The antibody Fv covered a patch of loops, bordered by strands and helices, on a bacterial NIF system FeS cluster assembly NifU N-terminal domain-containing protein. Arginines, lysines and glutamates shared this surface with cysteine and glycine. All structures and outcomes described here were computed predictions, not laboratory measurements.

Target: MKVAEYVKQGLKNFVEAEEEGLKGSCTEGCHRVTVFVKKENGKVVDCKFNATKRCKKLLAITDYMCELVKKKGTEPTKEEILSLFPEEKERDKMENRADIALKALKEALS

Starting design: VH: QVQLQESGPGLVKPSETLSLTCTVSGFSKKNYEDHWVRQAPGKGLEWLGVIIDEDDTYYNTPFTSRLTISVDTSKNQFSLKLSSVTAADTAVYYCARIVERAELHWGQGTLVTVSS VL: EIVLTQSPDFQSVTPKEKVTITCRASQSIRDDLHWYQQKPDQSPKLLIKHASESISGIPSRFSGSGSGTDFTLTINSLEAEDAATYYCQQDHSELSTFGQGTKLEIK

Here is the predicted structure of the unmutated complex.
């Protein structure tokens, strides 16, 4: 699907304010992600995030990353995240945004 | 050090299109946002819009039908077009770029007068 | 749209006095509030970013505080060169906005 379609359906894990739990952040240039996770028995059971609202790629990628990590209990791969968006043409930007999101998640889980 | 310079006509007739170009120099980062801001004589700053990429362009609500912001990455330039101008569009127009969160790097501004 | 309301709109001040300018957001913007100074015929100049972070080259008499909806710019000992218009700006949402401005003049 396209990131614009994903965002139009509504973000599931976006929050305006700070959340409780483990926190990680990544900022690269003008793009920023903060991730809030909760773990039970070594598995991630909740994932929320705040991010730069102007970038649909960043929003869609980070929200879907949170869906995957809640389903798996552990960090997804970049390829797993990007597999939902095969129709996006700007693949280098998609990879950059996924790297930013995963860096924030890794910091939260470390 | 990033530097920005506005260019374009200083006088535009009513009902025509205001067109400006911003040339950016001294820049090496991949992640940035390009903004336009204006200031009518004796008035406050008014944010017009931003472009990040093809899919992410945002315009201030009063301008959504008249404003176009575009980029030319080969020339390191971005542009503003404001259609159907009136005397109310007379202002100093600033281009600006964010390369670090919250830090707008401003051009010097260019006065555009809308007059017959 | 996030509206920023500054107070006061205008203030005539004596050198060496402490000056406080406020900015109130119509909804929470966390710390995504920035302060600019603009002198006549000049581009705006960034004073404070993220509500309270200092900027290299800005005199230490300028400070900022606040989060959420209520923000303050403070000039601890006003100098004549500080006569200018001051703007708050938010970049929390997709659409950035400026406050209406606060003009400071010297008595």
């Amino acid at each position: 699907m396209k990131v614009a379609e994903y965002v139009k359906q509504g973000l599931k894990n976006f929050v305006e304010a700070e959340e409780e739990g483990l926190k990680g952040s990544c900022t690269e240039g003008c793009h920023r992600v903060t991730v809030f996770v909760k773990k039970e028995n070594g598995k991630v059971v909740d994932c929320k995030f705040n991010a730069t609202k102007r970038c649909k790629k960043l929003l869609a990628i980070t929200d879907y990353m949170c869906e995957l990590v809640k389903k798996k209990g552990t960090e997804p791969t970049k390829e797993e995240i990007l597999s939902l968006f095969p129709e996006e043409k700007e693949r280098d930007k998609m990879e950059n945004r996924a790297d930013i999101a995963l860096k924030a998640l890794k910091e939260a889980l470390s | 050090q990033v530097q920005l310079q506005e260019s374009g006509p200083g006088l535009v007739k009513p009902s025509e299109t205001l067109s400006l170009t911003c040339t950016v120099s001294g820049f090496s980062k991949k992640n940035y946002e390009d903004h336009w801001v204006r200031q009518a004589p004796g008035k406050g700053l008014e944010w017009l819009g931003v472009i990040i990429d093809e899919d992410d362009t945002y315009y201030n609500t009063p301008f959504t039908s008249r404003l176009t912001i575009s980029v030319d990455t080969s020339k390191n330039q971005f542009s503003l077009k404001l259609s159907s101008v009136t005397a109310a569009d007379t202002a100093v127009y600033y281009c600006a770029r964010i390369v670090e969160r919250a830090e707008l790097h401003w051009g010097q501004g260019t006065l555009v007068t809308v007059s017959s | 749209e996030i509206v920023l309301t500054q107070s006061p709109d205008f203030q005539s001040v004596t050198p060496k006095e402490k000056v406080t300018i406020t900015c109130r957001a119509s909804q929470s913007i966390r710390d995504d509030l920035h302060w600019y100074q603009q002198k006549p015929d000049q581009s705006p100049k960034l004073l404070i970013k993220h509500a309270s972070e200092s900027i290299s080259g800005i005199p230490s008499r300028f400070s900022g505080s606040g989060s959420g909806t209520d923000f303050t710019l403070t000039i601890n000992s006003l100098e004549a060169e500080d006569a200018a218009t001051y703007y708050c700006q938010q970049d929390h949402s997709e659409l950035s906005t400026f406050g209406q401005g606060t003009k400071l003049e010297i008595k």

Numbering runs sequentially along each chain, not by an antibody scheme. Binder residues are marked heavy or light, and unmarked residues belong to the target. Each trial was made from, and compared with, the incumbent, the best design up to that point.

In the first trial, heavy Val99→Asp was predicted to strengthen binding, and the variant became the incumbent. This CDR-H3 position only grazed Gly29 with either side chain, so its own contacts did not explain the gain. Elsewhere, heavy Asn31 settled against Glu28 and heavy Asp53 against Lys57, while light Glu94 lost its packing with Lys53.

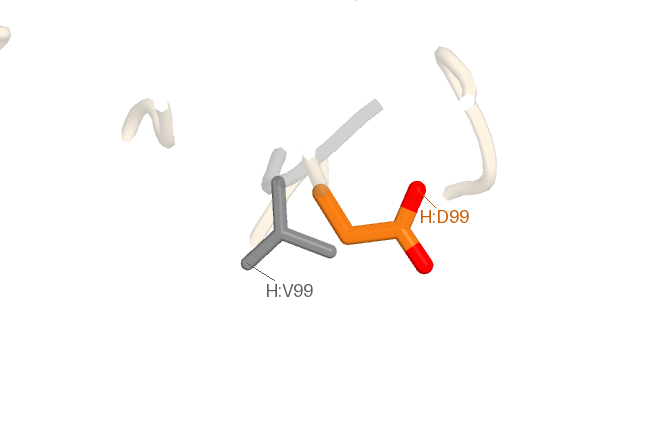
Heavy Val99→Asp, with the old binder laid onto the new pose, shows the old side chain in gray and the new in orange; target residues, blue in close-ups, are too distant to appear. Each close-up shows one of several predicted models, with close polar atoms joined by dashes; the text goes by what most predictions agree on, which may be fewer bonds.

Heavy Asp53→Lys was predicted to destabilize the complex severely. In CDR-H2, the aspartate had lain against Lys57 and formed a salt bridge with it, although Glu90 was also near. The variant could not be placed reliably on the target. Reversing the charge plausibly turned attraction to Lys57 into repulsion.

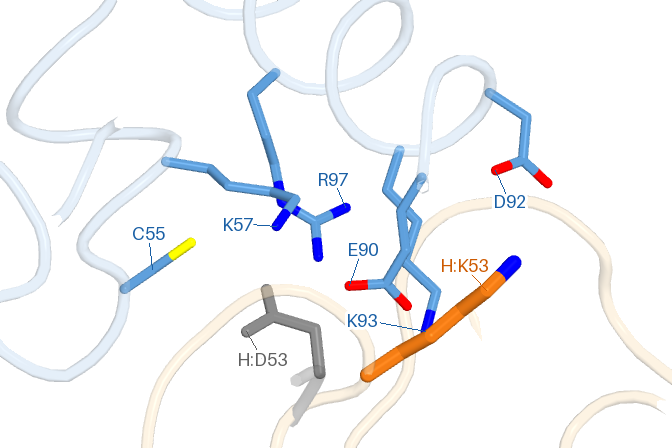
Heavy Asp53→Lys is laid onto the earlier pose, near Lys57, Glu90, Lys93 and Arg97.

The combination heavy Ile52→Thr/light His92→Tyr/light Ser93→Asp was predicted to stabilize the complex, and all three swaps were carried forward. In CDR-L3, where the histidine had made no lasting contact, the tyrosine hydrogen-bonded to Glu16 and Asn50, rested against Asn50 and Lys53, and paired its backbone with that of Lys53. The aspartate kept the serine's backbone hydrogen bond to Arg54 and added a salt bridge to Lys53. In CDR-H2, threonine lay against Arg54 as isoleucine had. The new light-chain contacts offered a likely explanation, but the pose also shifted, and no swap was tested alone.

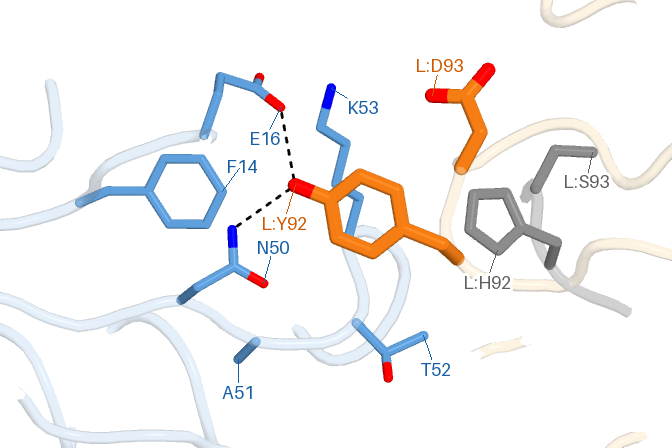
Light His92→Tyr/light Ser93→Asp is shown with Glu16, Asn50 and Lys53.

Heavy Tyr58→Phe left predicted binding essentially unchanged and was not kept. Both rings lay against Arg54 from CDR-H2, and phenylalanine also reached Lys56. The hydroxyl group appeared to contribute little.

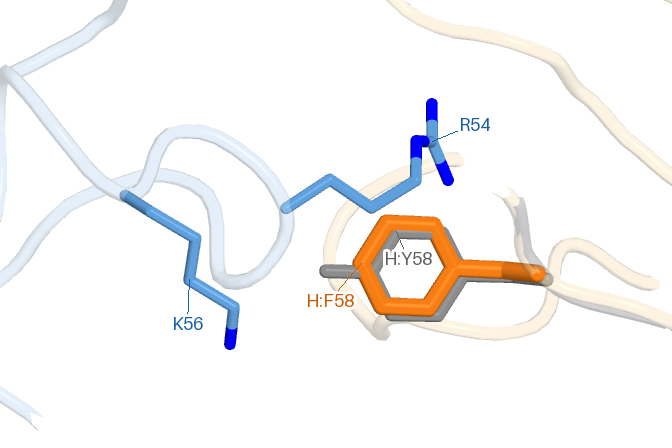
Heavy Tyr58→Phe appears beside Arg54 and Lys56.

With heavy Asp56→Ser/heavy Ala102→Val/light Asp32→Arg, the complex was predicted to be about as stable as before, and the incumbent stayed. Serine gave up a faint contact with Lys56, and valine only brushed Gly29, where alanine had fitted closely. In CDR-L1, the salt bridge to Arg32 gave way to packing against that residue and a hydrogen bond to Thr52. Gains and losses may have cancelled.

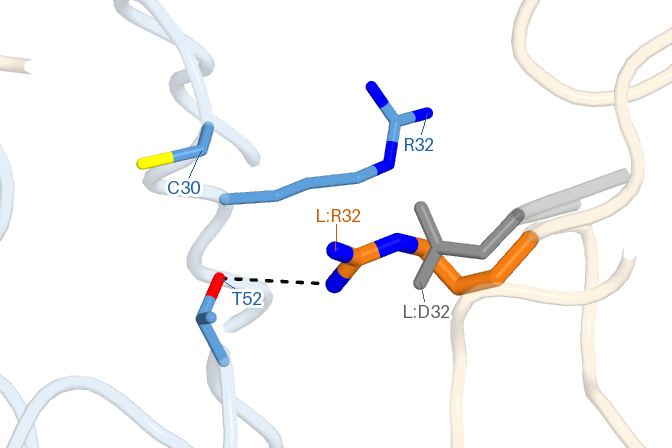
Light Asp32→Arg is drawn with the target's Cys30, Arg32 and Thr52.

Light Leu95→Thr made no appreciable difference to predicted binding and was set aside. Neither side chain at this CDR-L3 position held a lasting contact with the target.

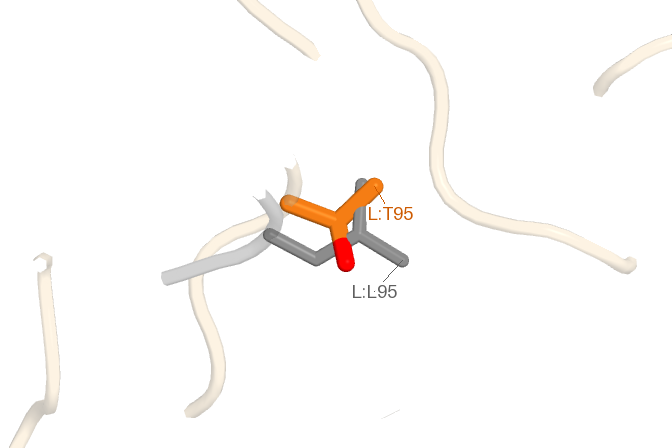
Light Leu95→Thr is shown with no target residue near enough to draw.

Heavy Val50→Asp was predicted to weaken binding. The CDR-H2 valine had packed against Arg54, and aspartate formed a salt bridge with it instead. However, Arg54 lost its salt bridge to light Asp91 and its packing with heavy Thr52. The new carboxylate probably displaced an existing partner, paying the cost of shedding water for little added attraction.

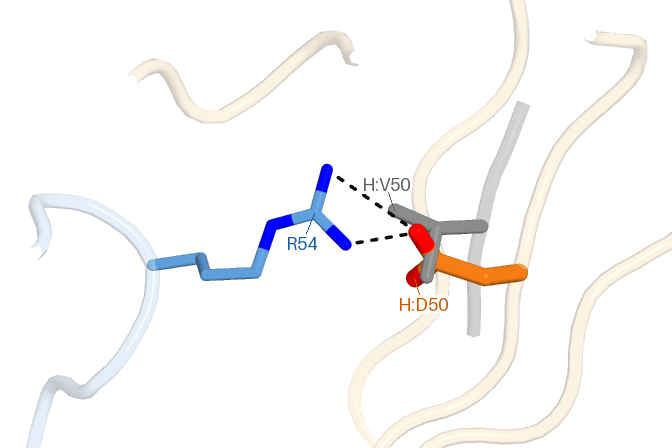
Heavy Val50→Asp appears next to Arg54.

The charge reversal light Arg30→Glu was predicted to destabilize the complex. From CDR-L1, arginine had hydrogen-bonded to Asn50 and Thr52 and lain along Asn50 and Ala51. Glutamate merely skimmed Glu16, Ala17 and Asn50, and light Tyr92 lost part of its hold on Asn50 and Lys53. An acid near Glu16 may have been repelled.

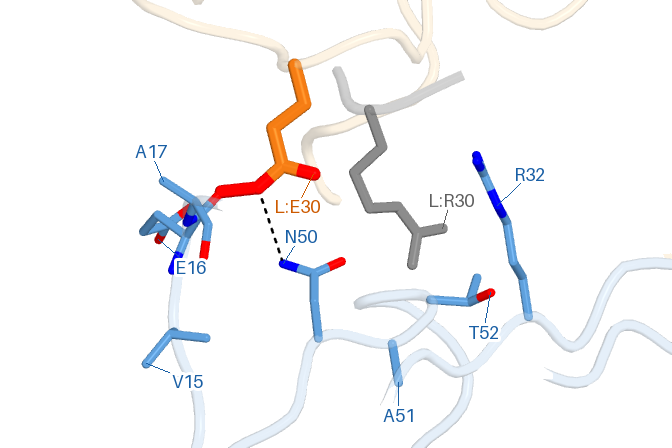
Light Arg30→Glu is shown among Glu16, Ala17, Arg32, Asn50, Ala51 and Thr52.

Heavy Arg101→Pro/heavy Ala102→Gly/light Arg30→Ser was predicted neither to strengthen nor to weaken binding, so the incumbent remained. In CDR-H3, proline nestled against Thr27, Cys30 and Arg32, whereas arginine had only grazed Gly29. Glycine lost the alanine's contact with Gly29, and serine exchanged the hydrogen bonds to Asn50 and Thr52 for a faint touch on Glu16. The proline's packing may have offset these losses.

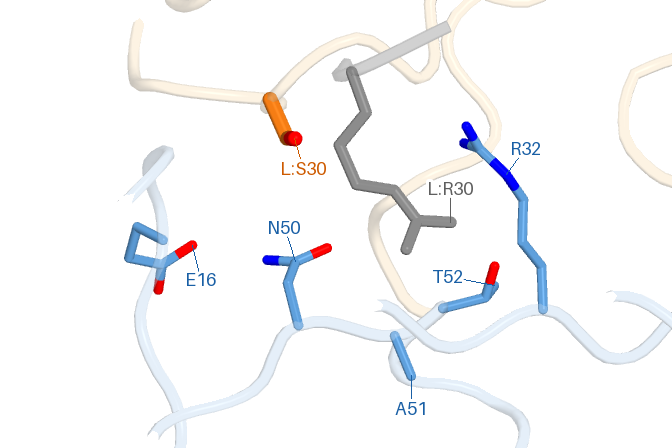
Light Arg30→Ser is drawn with Glu16, Arg32, Asn50 and Thr52.

For heavy Glu54→Tyr/light Arg30→Lys/light Ser96→Trp, the prediction was a large weakening of binding. The CDR-H2 glutamate had formed a salt bridge with Arg97 and hydrogen-bonded to the Lys57 backbone, light Arg30 had held Asn50 and Thr52, and light Ser96 had just reached Arg54. No dependable pose emerged for the variant. Loss of the acid or crowding by tryptophan could have been responsible, but the swaps could not be separated.

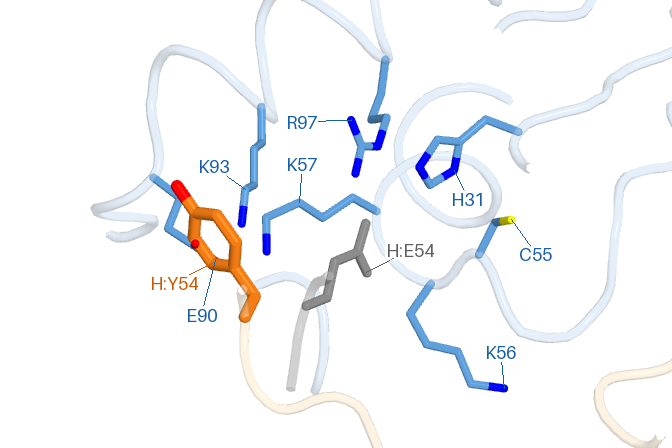
Heavy Glu54→Tyr is laid onto the earlier pose, near Cys55, Lys56, Lys57 and Arg97.

Heavy Asp99→Glu/heavy Ala102→Arg/light Tyr92→Asn was predicted to destabilize the complex. Glutamate remained at the fringe of the Gly29 loop, and arginine met Gly29 more loosely than alanine had. Asparagine retained only a slight contact with Lys53, without the tyrosine's hydrogen bonds to Glu16 and Asn50. That was the most conspicuous loss, consistent with a need for the ring's reach, though the other swaps may have contributed.

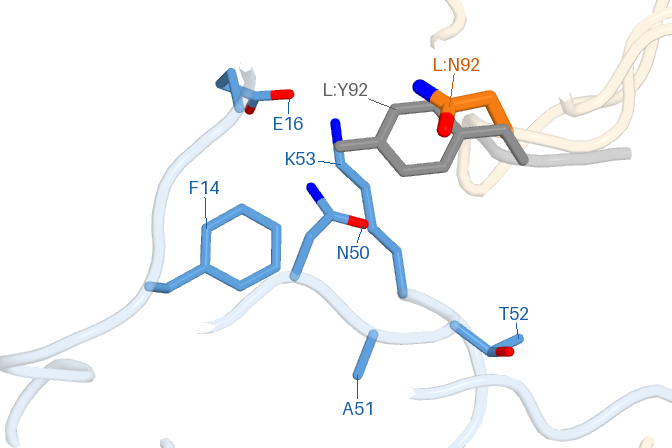
Light Tyr92→Asn appears with Glu16, Asn50 and Lys53.

Binding was predicted to weaken with heavy Glu33→Asp/heavy Ala102→Leu/light Ser28→Lys. The shorter CDR-H1 acid still met Cys30 and bridged to Arg54, leucine covered Thr27 as well as Gly29, and lysine lost only a marginal contact with Glu16. These local changes did not readily explain the result, although heavy Asn31 also slipped off Glu28 and light Arg30 off Ala51.

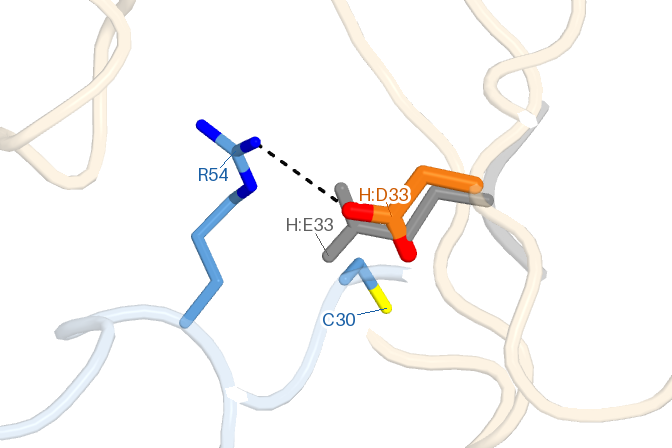
Heavy Glu33→Asp is shown beside Cys30 and Arg54.

Light Asp32→Glu was predicted to strengthen binding, and this variant became the incumbent. The CDR-L1 acid kept its salt bridge to Arg32, on a target strand, and now also packed against it. The extra methylene presumably allowed a closer fit with the same charge. Nearby, light Arg30 was no longer close to the like charge of Arg32 and gained a salt bridge to Glu18, while giving up contact with Ala51 and the Asn50 backbone.

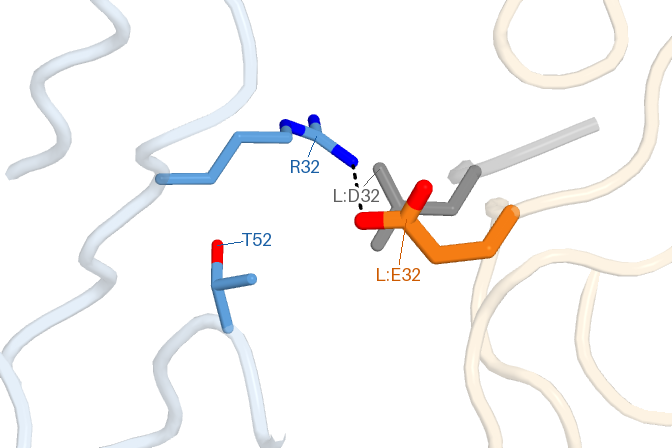
Light Asp32→Glu is drawn with the target's Arg32 and Thr52.

Heavy Glu33→Ser/heavy Tyr58→Lys/light Arg30→Lys was predicted to destabilize the complex greatly. Serine lost the salt bridge to Arg54 and scarcely reached Cys30, while heavy Lys58 made no stable contact where the ring had lain against Arg54. Light Lys30 hydrogen-bonded to the Glu16 backbone in place of the arginine's links to Glu18 and Asn50. Depriving Arg54 of both charge pairing and aromatic packing was a plausible cause, though not an isolated one.

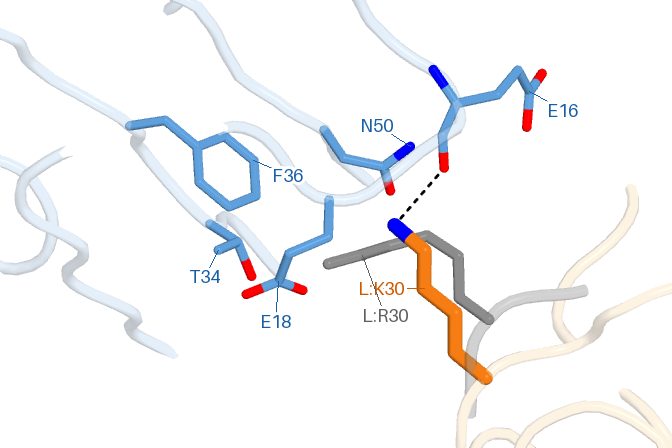
Light Arg30→Lys appears among Glu16, Glu18, Phe36 and Asn50.

After light Arg30→Leu, predicted binding stayed level, and the swap was not adopted. Leucine forfeited the salt bridge to Glu18 and the hydrogen bond to Asn50 but rested against Ala17 and Asn50. Meanwhile, light His50 gained a hydrogen bond to Arg32 and light Asp93 a salt bridge to Lys53. A positive charge therefore seemed dispensable here, even though glutamate had been unfavorable.

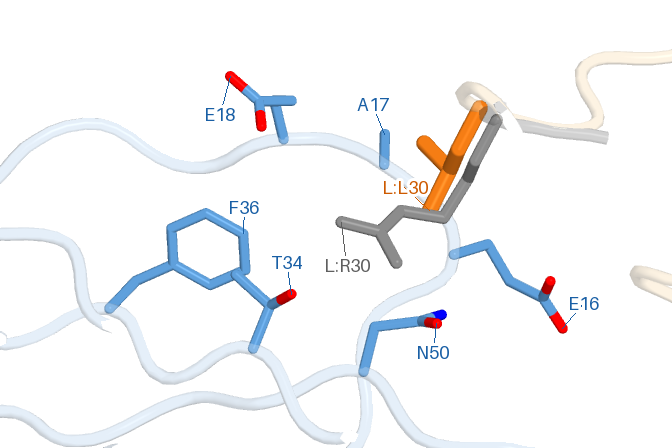
Light Arg30→Leu is shown with Ala17, Glu18, Phe36 and Asn50.

Heavy Val50→Trp/heavy Asp56→Gln/light Glu94→Asp was predicted to weaken binding sharply. Tryptophan still lay against Arg54, but glutamine lost the aspartate's packing and salt bridge with Lys56. In CDR-L3, glutamate had packed along Lys53 and Arg54 and hydrogen-bonded to Arg54 through its backbone; aspartate only brushed these residues and Lys56. Added bulk, lost charge and shorter reach could each have played a part.

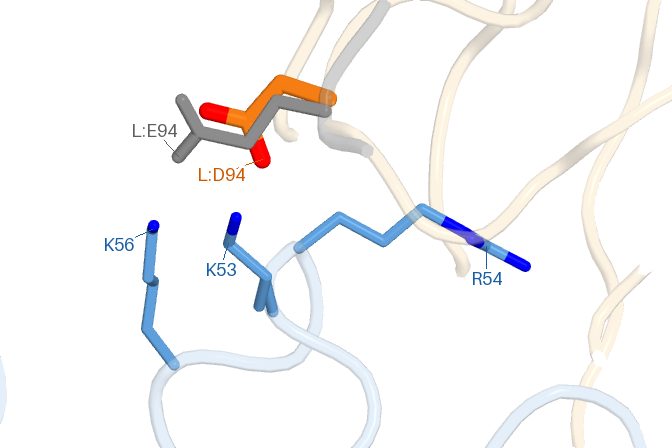
Light Glu94→Asp is drawn beside Lys53, Arg54 and Lys56.

Heavy Asn31→Leu had no clear effect on the predicted stability of the complex, and the incumbent stood. In CDR-H1, leucine preserved the packing against Glu28 and His31 but could not make the amide's hydrogen bonds to His31 and Arg97. Those bonds apparently added little net benefit, perhaps because water could replace them.

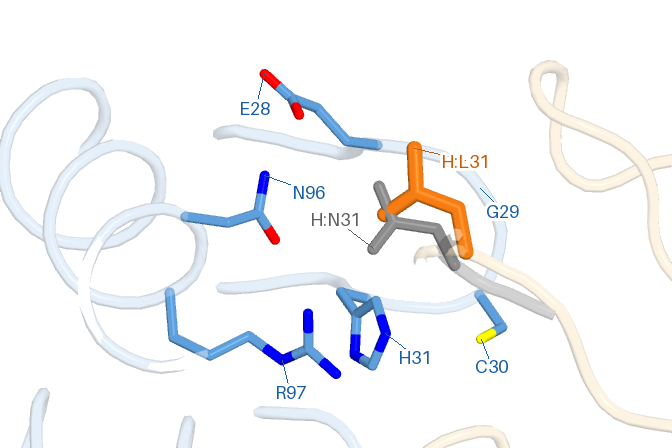
Heavy Asn31→Leu appears with Glu28, His31 and Arg97.

Light Asp91→Tyr was predicted to destabilize the complex. This CDR-L3 position traded its salt bridge with Arg54 for a hydrogen bond from its own backbone, and heavy Val50 lost its packing against the same arginine. As with heavy Val50→Asp, the setback accompanied loss of this salt bridge, suggesting that a compact acid suited the site.

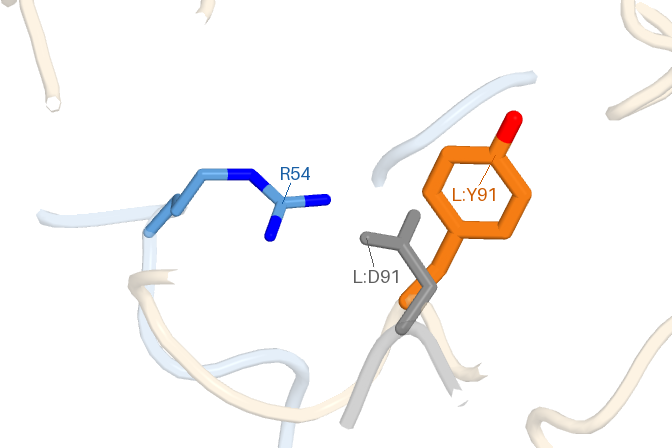
Light Asp91→Tyr is shown next to Arg54.

The best design overall carried heavy Ile52→Thr/heavy Val99→Asp/light Asp32→Glu/light His92→Tyr/light Ser93→Asp. It was predicted to bind far more strongly than the starting design, with a confidently modelled interface.

Final design: VH: QVQLQESGPGLVKPSETLSLTCTVSGFSKKNYEDHWVRQAPGKGLEWLGVITDEDDTYYNTPFTSRLTISVDTSKNQFSLKLSSVTAADTAVYYCARIDERAELHWGQGTLVTVSS VL: EIVLTQSPDFQSVTPKEKVTITCRASQSIRDELHWYQQKPDQSPKLLIKHASESISGIPSRFSGSGSGTDFTLTINSLEAEDAATYYCQQDYDELSTFGQGTKLEIK

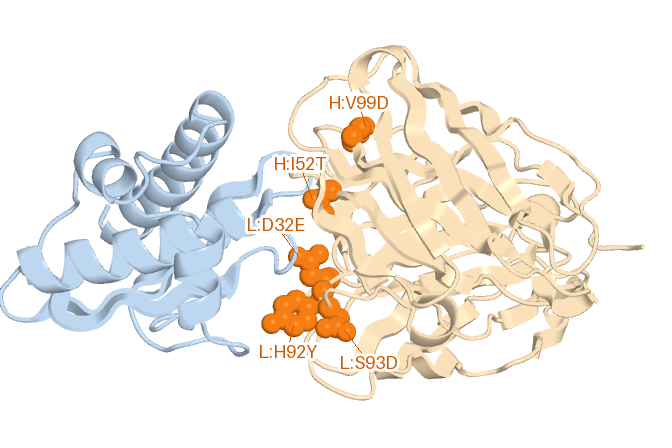
The whole final complex shows the target in pale blue, the binder in pale orange, and side chains that differ from the start as orange spheres.

The predictions favored a binder that surrounded Arg54 with both charge and packing: acids at heavy 33 and light 91, valine at heavy 50, threonine at heavy 52, an aromatic ring at heavy 58, and glutamate at light 94. They also favored acids at heavy 53, 54 and 56, facing Lys56, Lys57 and Arg97, along with glutamate at light 32 against Arg32 and tyrosine at light 92, beside light Asp93, reaching Glu16, Asn50 and Lys53. Aspartate was preferred to valine at heavy 99 without an evident direct partner. The preferences at heavy 33, 52, 54 and 56 and light 92 to 94 rested on combined swaps and were less certain.

Leucine was tolerated at heavy 31 and light 30, as was threonine at light 95. The changes to avoid, by prediction, were lysine at heavy 53, glutamate at light 30, tyrosine at light 91, and an extra acid at heavy 50, where Arg54 already had acidic partners.